Designing a minibinder for ribosomal protein uS8

The target is small ribosomal subunit protein uS8: MYTDPIADYLTRVRNAVAANHKVVEIPASNLKKEITKILFDQGYILSYKFEQNTVQGSIKIALKYDKDTKEPVIKDIQRISKPGLRKYAGAAKLPRILNGLGIAIVSTSKGLMTGKQAKQLNVGGEVICYVY

The starting binder is: GIEELEELLDELMDYYFEIEDLYEEVERRRDDEEGDEEDEERIEIFEIIFEIMEEIFEYLNRILREALRQQ

Modelled complex:
């Protein structure tokens, strides 16, 4: 059995969104913090806070909903690369993954970034998740 | 300043979490107690508060991004 803290992070966000919760709190890690920053920068969440309330700390997220339709801004988040089956893509293949369906979050030698940013830097990497 | 905006956003997050906790408690009590007009009024007030706070989040984050861009 494989442990996947990133899948846990994504599942907690997905579940909170499906329940129409305003907030979600998730145990922190450096990679989770970087994913959170990208979600905020790309407009998927309303706001976030990193809190050192425990040794591990926590990530607090204010989820974002459309003012008019009340639908969540995050439609789906899909775990792509998993501990049991890693998924990598070269810079040239990253646009095909995005094909207008949202963003890819990619772990590269230059850090965690969107697939668009990775293509602009001409780097490939491990495809962590898709966000729609 | 930027530090002041970051502190306001930090405090706003704390209130948002606390208010959501209170909202969930009112919803739980309504579900356990049938059709109380007072419970419906409380829920409606919470919805208004959430809408206002969401607008404040968006406003403060826009100002913060603008301030950081000018650095």

All structures and binding outcomes here are computational estimates, and none has been measured.

Mutant 1 makes the substitutions D10S and E24I in the binder's first helix, and predicted affinity increases. S10 trades a salt bridge to target K49 for hydrogen bonding, while I24 rests against target H21, which the glutamate only grazed. The added nonpolar contact may help, though neither change is tested alone. This becomes the incumbent, the best design so far and the basis for further substitutions.

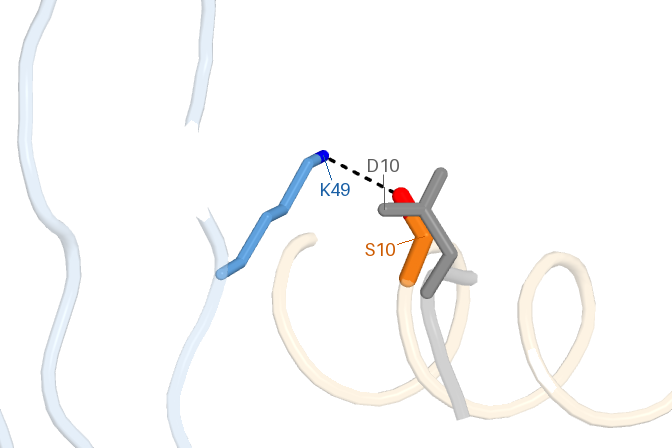
D10S beside target K49, with the old side chain gray, the new one orange and target residues blue. Each close-up shows one of several predicted models, with close polar atoms joined by dashes; a bond that most other predictions lack is treated as absent in the text.

Mutant 2 adds E55D and N61H in the second helix, and predicted affinity increases again. D55 turns a marginal contact with target K67 into a salt bridge. H61 keeps the contact with target F40 and the hydrogen bond to S47, but loses one to the L46 backbone. Binder R65 also lets go of target F40, so the new salt bridge and histidine's packing against S47 may outweigh these losses. Both substitutions carry forward.

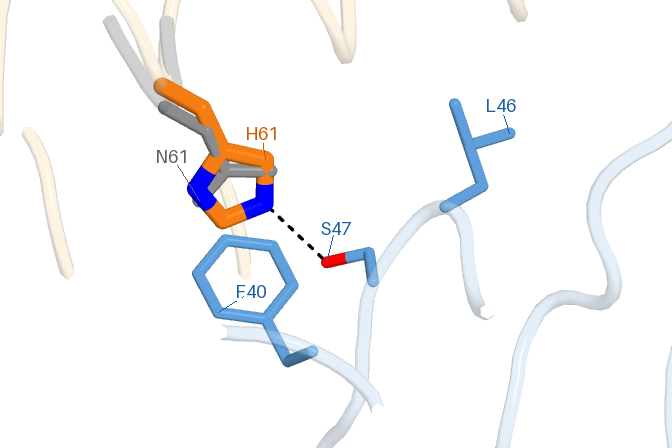
N61H with target F40, L46 and S47.

With D14S, F17L, E54D and H61A, mutant 3 shows a large decrease in predicted affinity. L17 still reaches target V23 and K60, but not V24 or E25. S14 and D54 lose salt bridges to target K49 and K22, respectively, and A61 loses the hydrogen bond to target S47. Every side chain shrinks, so lost reach is a plausible common cause.

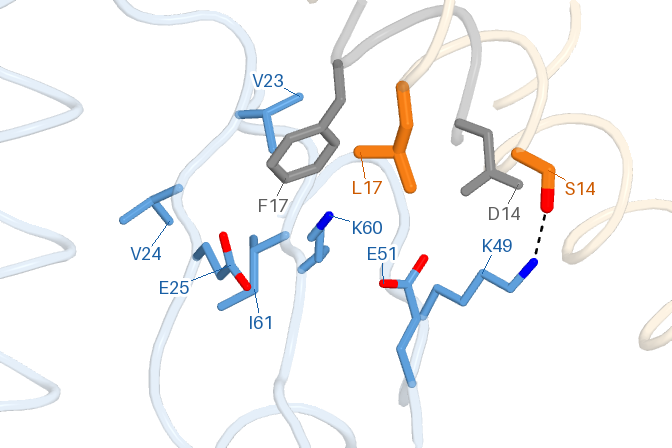
F17L and D14S with target V23, V24, E25, K49 and K60.

Mutant 4 pairs F17V with F57T, and predicted affinity decreases sharply. V17 loses target V24 and E25, while T57, on the second helix, keeps target L46 but loses S47. Small branched side chains probably cover this surface less well than aromatic rings, and they are also less suited to helices.

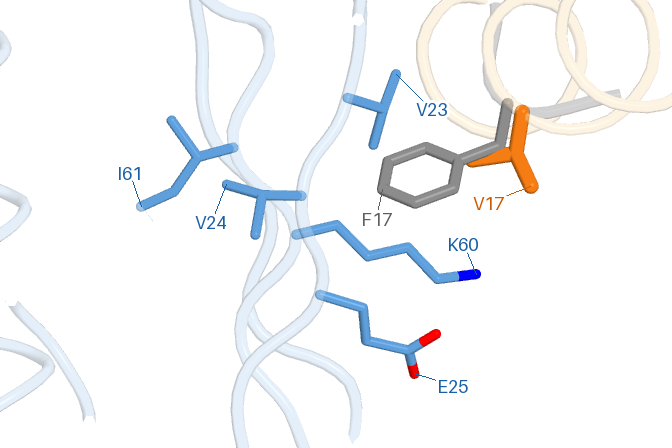
F17V with target V23, V24, E25 and K60.

Y16P and F50V, in mutant 5, bring a large decrease in predicted affinity. In the incumbent, Y16 lies against target K22, V23, L46 and A62, and F50 also meets K22. The mutant cannot be placed reliably, so its contacts are unknown. Proline may disrupt the first helix as well as removing the ring.

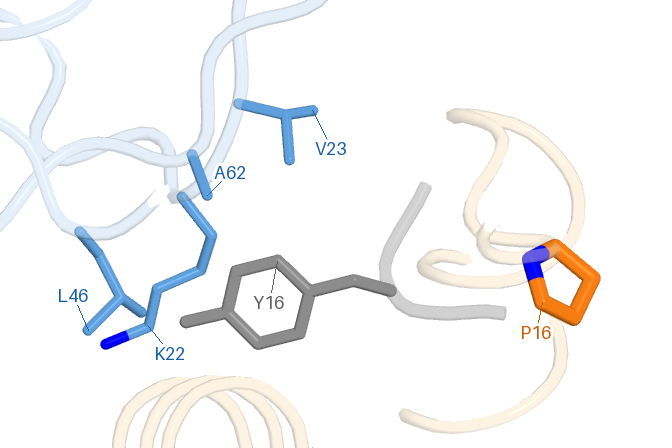
Y16P overlaid on the incumbent's pose, with target K22, V23, L46 and A62.

Mutant 6 combines L9I, D21H, Y23R and F50L, and predicted affinity increases. Binder Y23 had no stable partner, whereas R23 donates a hydrogen bond to the backbone of target N20. L50 preserves the contact with target K22, and binder I9 and H21 only brush the target. Nearby, binder F17 exchanges target E25 for I61. The arginine's bond is an appealing explanation, but it is not isolated. All four substitutions enter the incumbent.

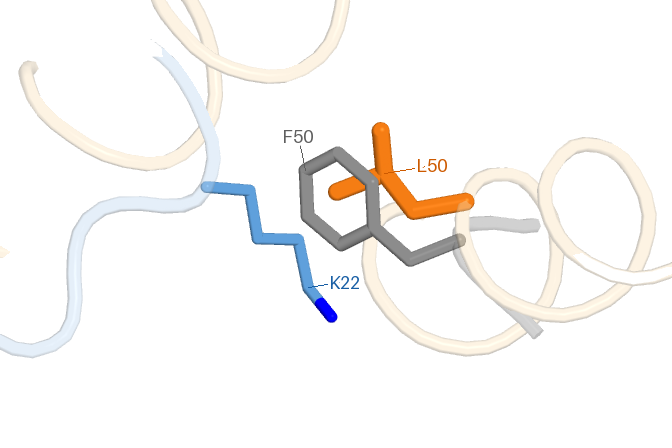
F50L beside target K22.

Mutant 7 carries D36N, E51G, Y59A and R62A, leaving predicted affinity about the same. Binder position 36, in the loop, and positions 59 and 62 have no lasting target contact before or after. G51 gives up a salt bridge to target K70, which suggests that this pairing is dispensable here. The incumbent stays.

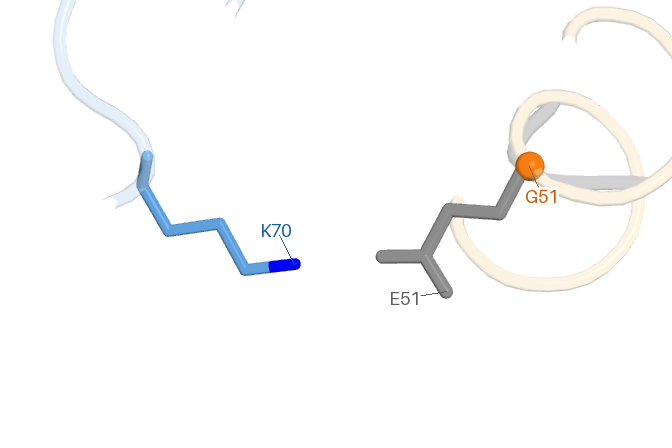
E51G beside target K70.

For mutant 8, with M13W, R23S, L50D and E58F, predicted affinity decreases greatly. The incumbent's M13 nestles among target S47 to K49 and K60 to A62, where a rigid tryptophan may not fit. The substitutions also remove the arginine that bonds to target N20 and the leucine beside target K22. With no dependable model of this complex, the cause remains uncertain.

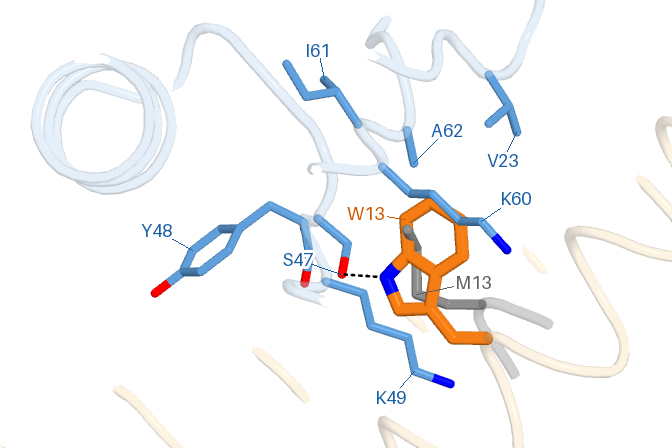
M13W among target V23, S47 to K49 and K60 to A62.

Mutant 9 introduces M13A, F17L, D55L and F57G, and predicted affinity decreases steeply. M13, F17 and F57 supplied much of the binder's packing against the target's strands, and D55 paired with target K67. The new binding arrangement is unresolved, but stripping away so much nonpolar surface along with a salt bridge is a likely explanation.

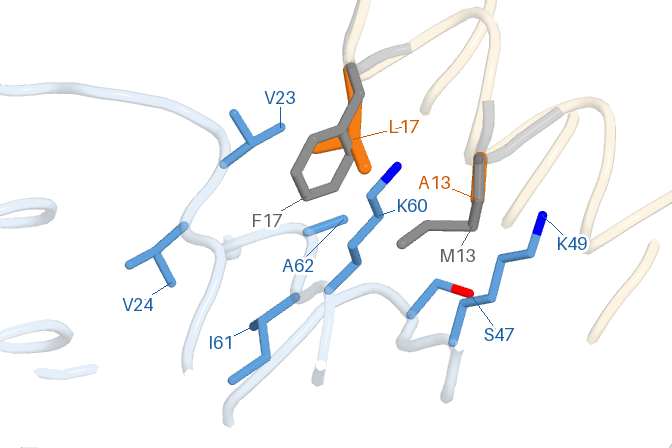
F17L and M13A overlaid on the incumbent's pose, with target V23, V24, S47, K49 and K60 to A62.

D14Y, F17H, E20A and R23E give mutant 10 a large decrease in predicted affinity. Y14 loses the salt bridge to target K49, and the more polar H17 loses target V24 and I61. A20 and E23 forfeit hydrogen bonds to the target backbone at K22 and N20. A new salt bridge from binder E47 to target K22 apparently cannot offset these losses along the first helix.

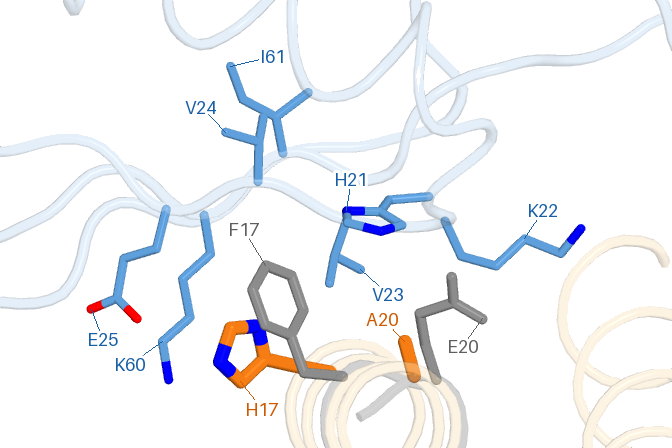
F17H and E20A with target H21 to E25, K60 and I61.

In mutant 11, D32A and I45T leave predicted affinity essentially unchanged. These positions, one on each helix, make no consistent target contact in either form, and neither substitution is kept.

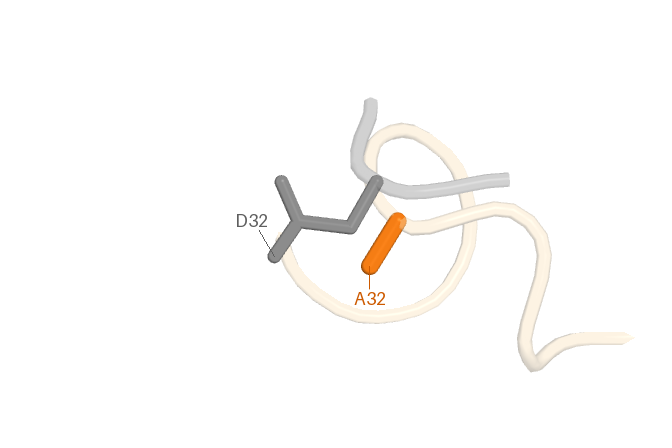
D32A, with no target residue close enough to draw.

Mutant 12 has E18D and I56M, and predicted affinity holds roughly level. The first preserves charge, the second stays hydrophobic, and neither position steadily engages the target before or after. The incumbent remains.

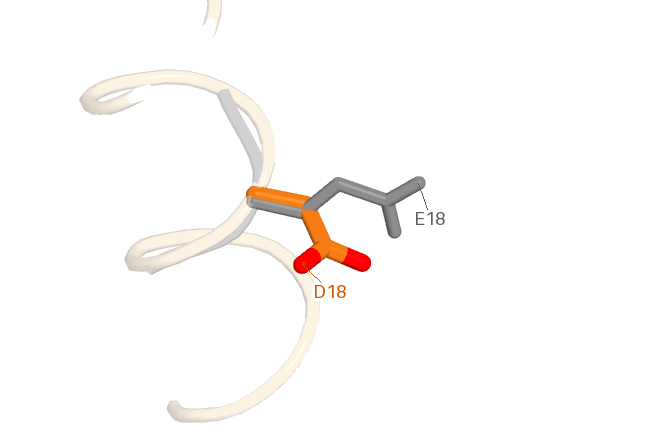
E18D, with no target residue within drawing range.

Mutant 13 contains M13F, E20A, E51N and E58P, and predicted affinity decreases. F13 touches the same target residues as methionine did. A20, however, loses the hydrogen bond to the target's K22 backbone, binder R23 loses its bond to target N20, and N51 drops the salt bridge to target K70. P58 meets target L46 but may strain the second helix. Lost hydrogen bonds and the proline are both plausible causes.

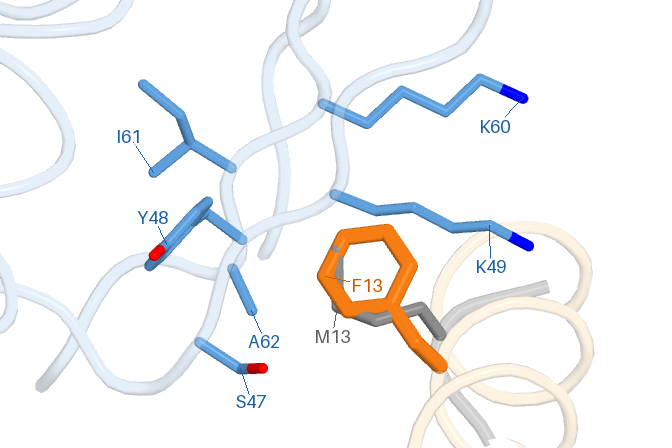
M13F among target S47 to K49 and K60 to A62.

With E20D and E51D in mutant 14, predicted affinity decreases. D20 retains the hydrogen bond to target K22 but no longer reaches V23. D51 swaps the salt bridge to target K70 for a backbone hydrogen bond with K67. Since mutant 7 tolerates glycine at binder position 51, shortening E20 seems the likelier cause, though aspartate at 51 could carry its own cost.

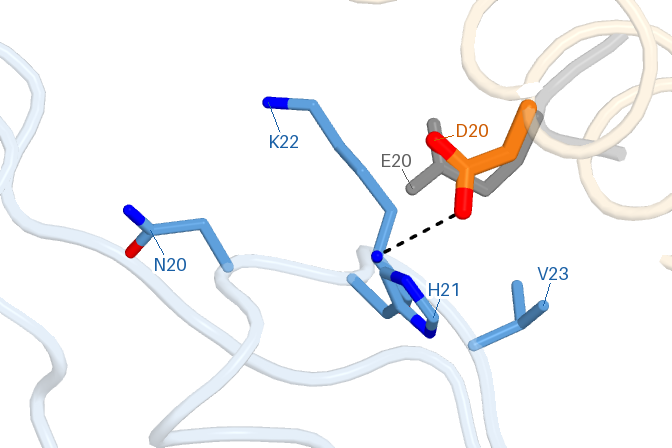
E20D with target N20, H21, K22 and V23.

R28A and E34P, in mutant 15, make no appreciable difference to predicted affinity. Neither the old nor the new residues hold a target contact. This proline falls in the binder's loop, where it is probably easier to accommodate than in a helix. The incumbent is retained.

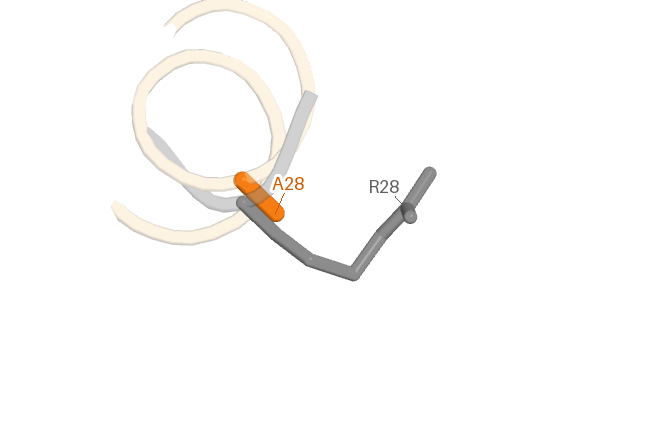
R28A, with no target residue near enough to show.

Mutant 16 makes D14L, Y16Q, I24R and E51R, and predicted affinity decreases sharply. It removes the acids that paired with target K49 and K70, the ring lying on target K22, V23 and A62, and the isoleucine against target H21. Its new contacts cannot be assigned with confidence, but added positive charge probably suits this lysine-rich surface poorly.

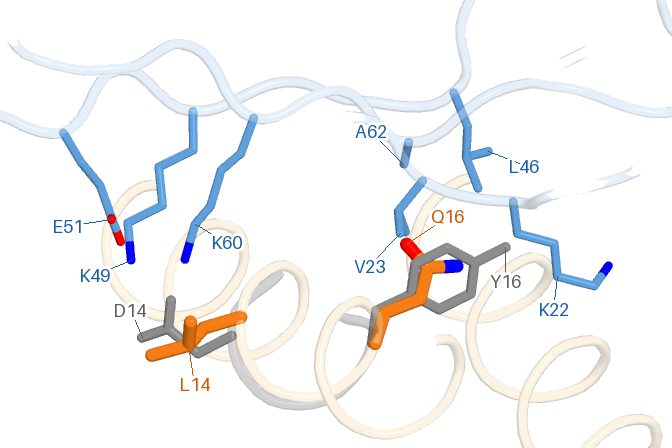
Y16Q and D14L overlaid on the incumbent's pose, with target K22, V23, K49 and A62.

The best design overall is mutant 6, with a large increase in predicted affinity over the start and a confidently modelled interface. It carries L9I, D10S, D21H, Y23R, E24I, F50L, E55D and N61H: GIEELEELISELMDYYFEIEHLRIEVERRRDDEEGDEEDEERIEIFEIILEIMEDIFEYLHRILREALRQQ

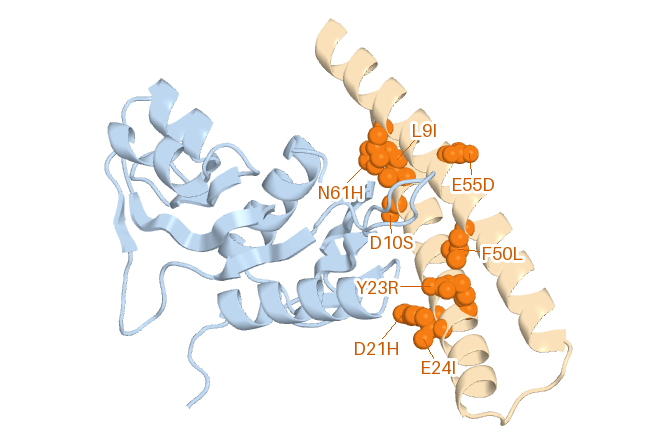
The final complex, with the target pale blue, the binder pale orange and side chains that differ from the start as orange spheres.

For this target, the predictions favor a substantial nonpolar center on the binder: flexible M13 among target S47 to K49 and K60 to A62, aromatic Y16 and F17 around target V23, and F57 against target L46 and S47. Beside that center, binder I24 and L50 give aliphatic cover to target H21 and K22.

They also favor polar side chains of suitable reach. Binder E20 and R23 bond to the target backbone at K22 and N20, while S10 and H61 bond to target K49 and S47. Acidic D14, E54 and D55 pair with target K49, K22 and K67, and the salt bridge from binder E51 appears optional. Because the substitutions come in groups, these individual roles are inferences. The predictions argue against shrinking the central hydrophobic residues, crowding position 13 with tryptophan, shortening E20, stripping several lysine-facing acids at once, or putting proline in the contacting helices.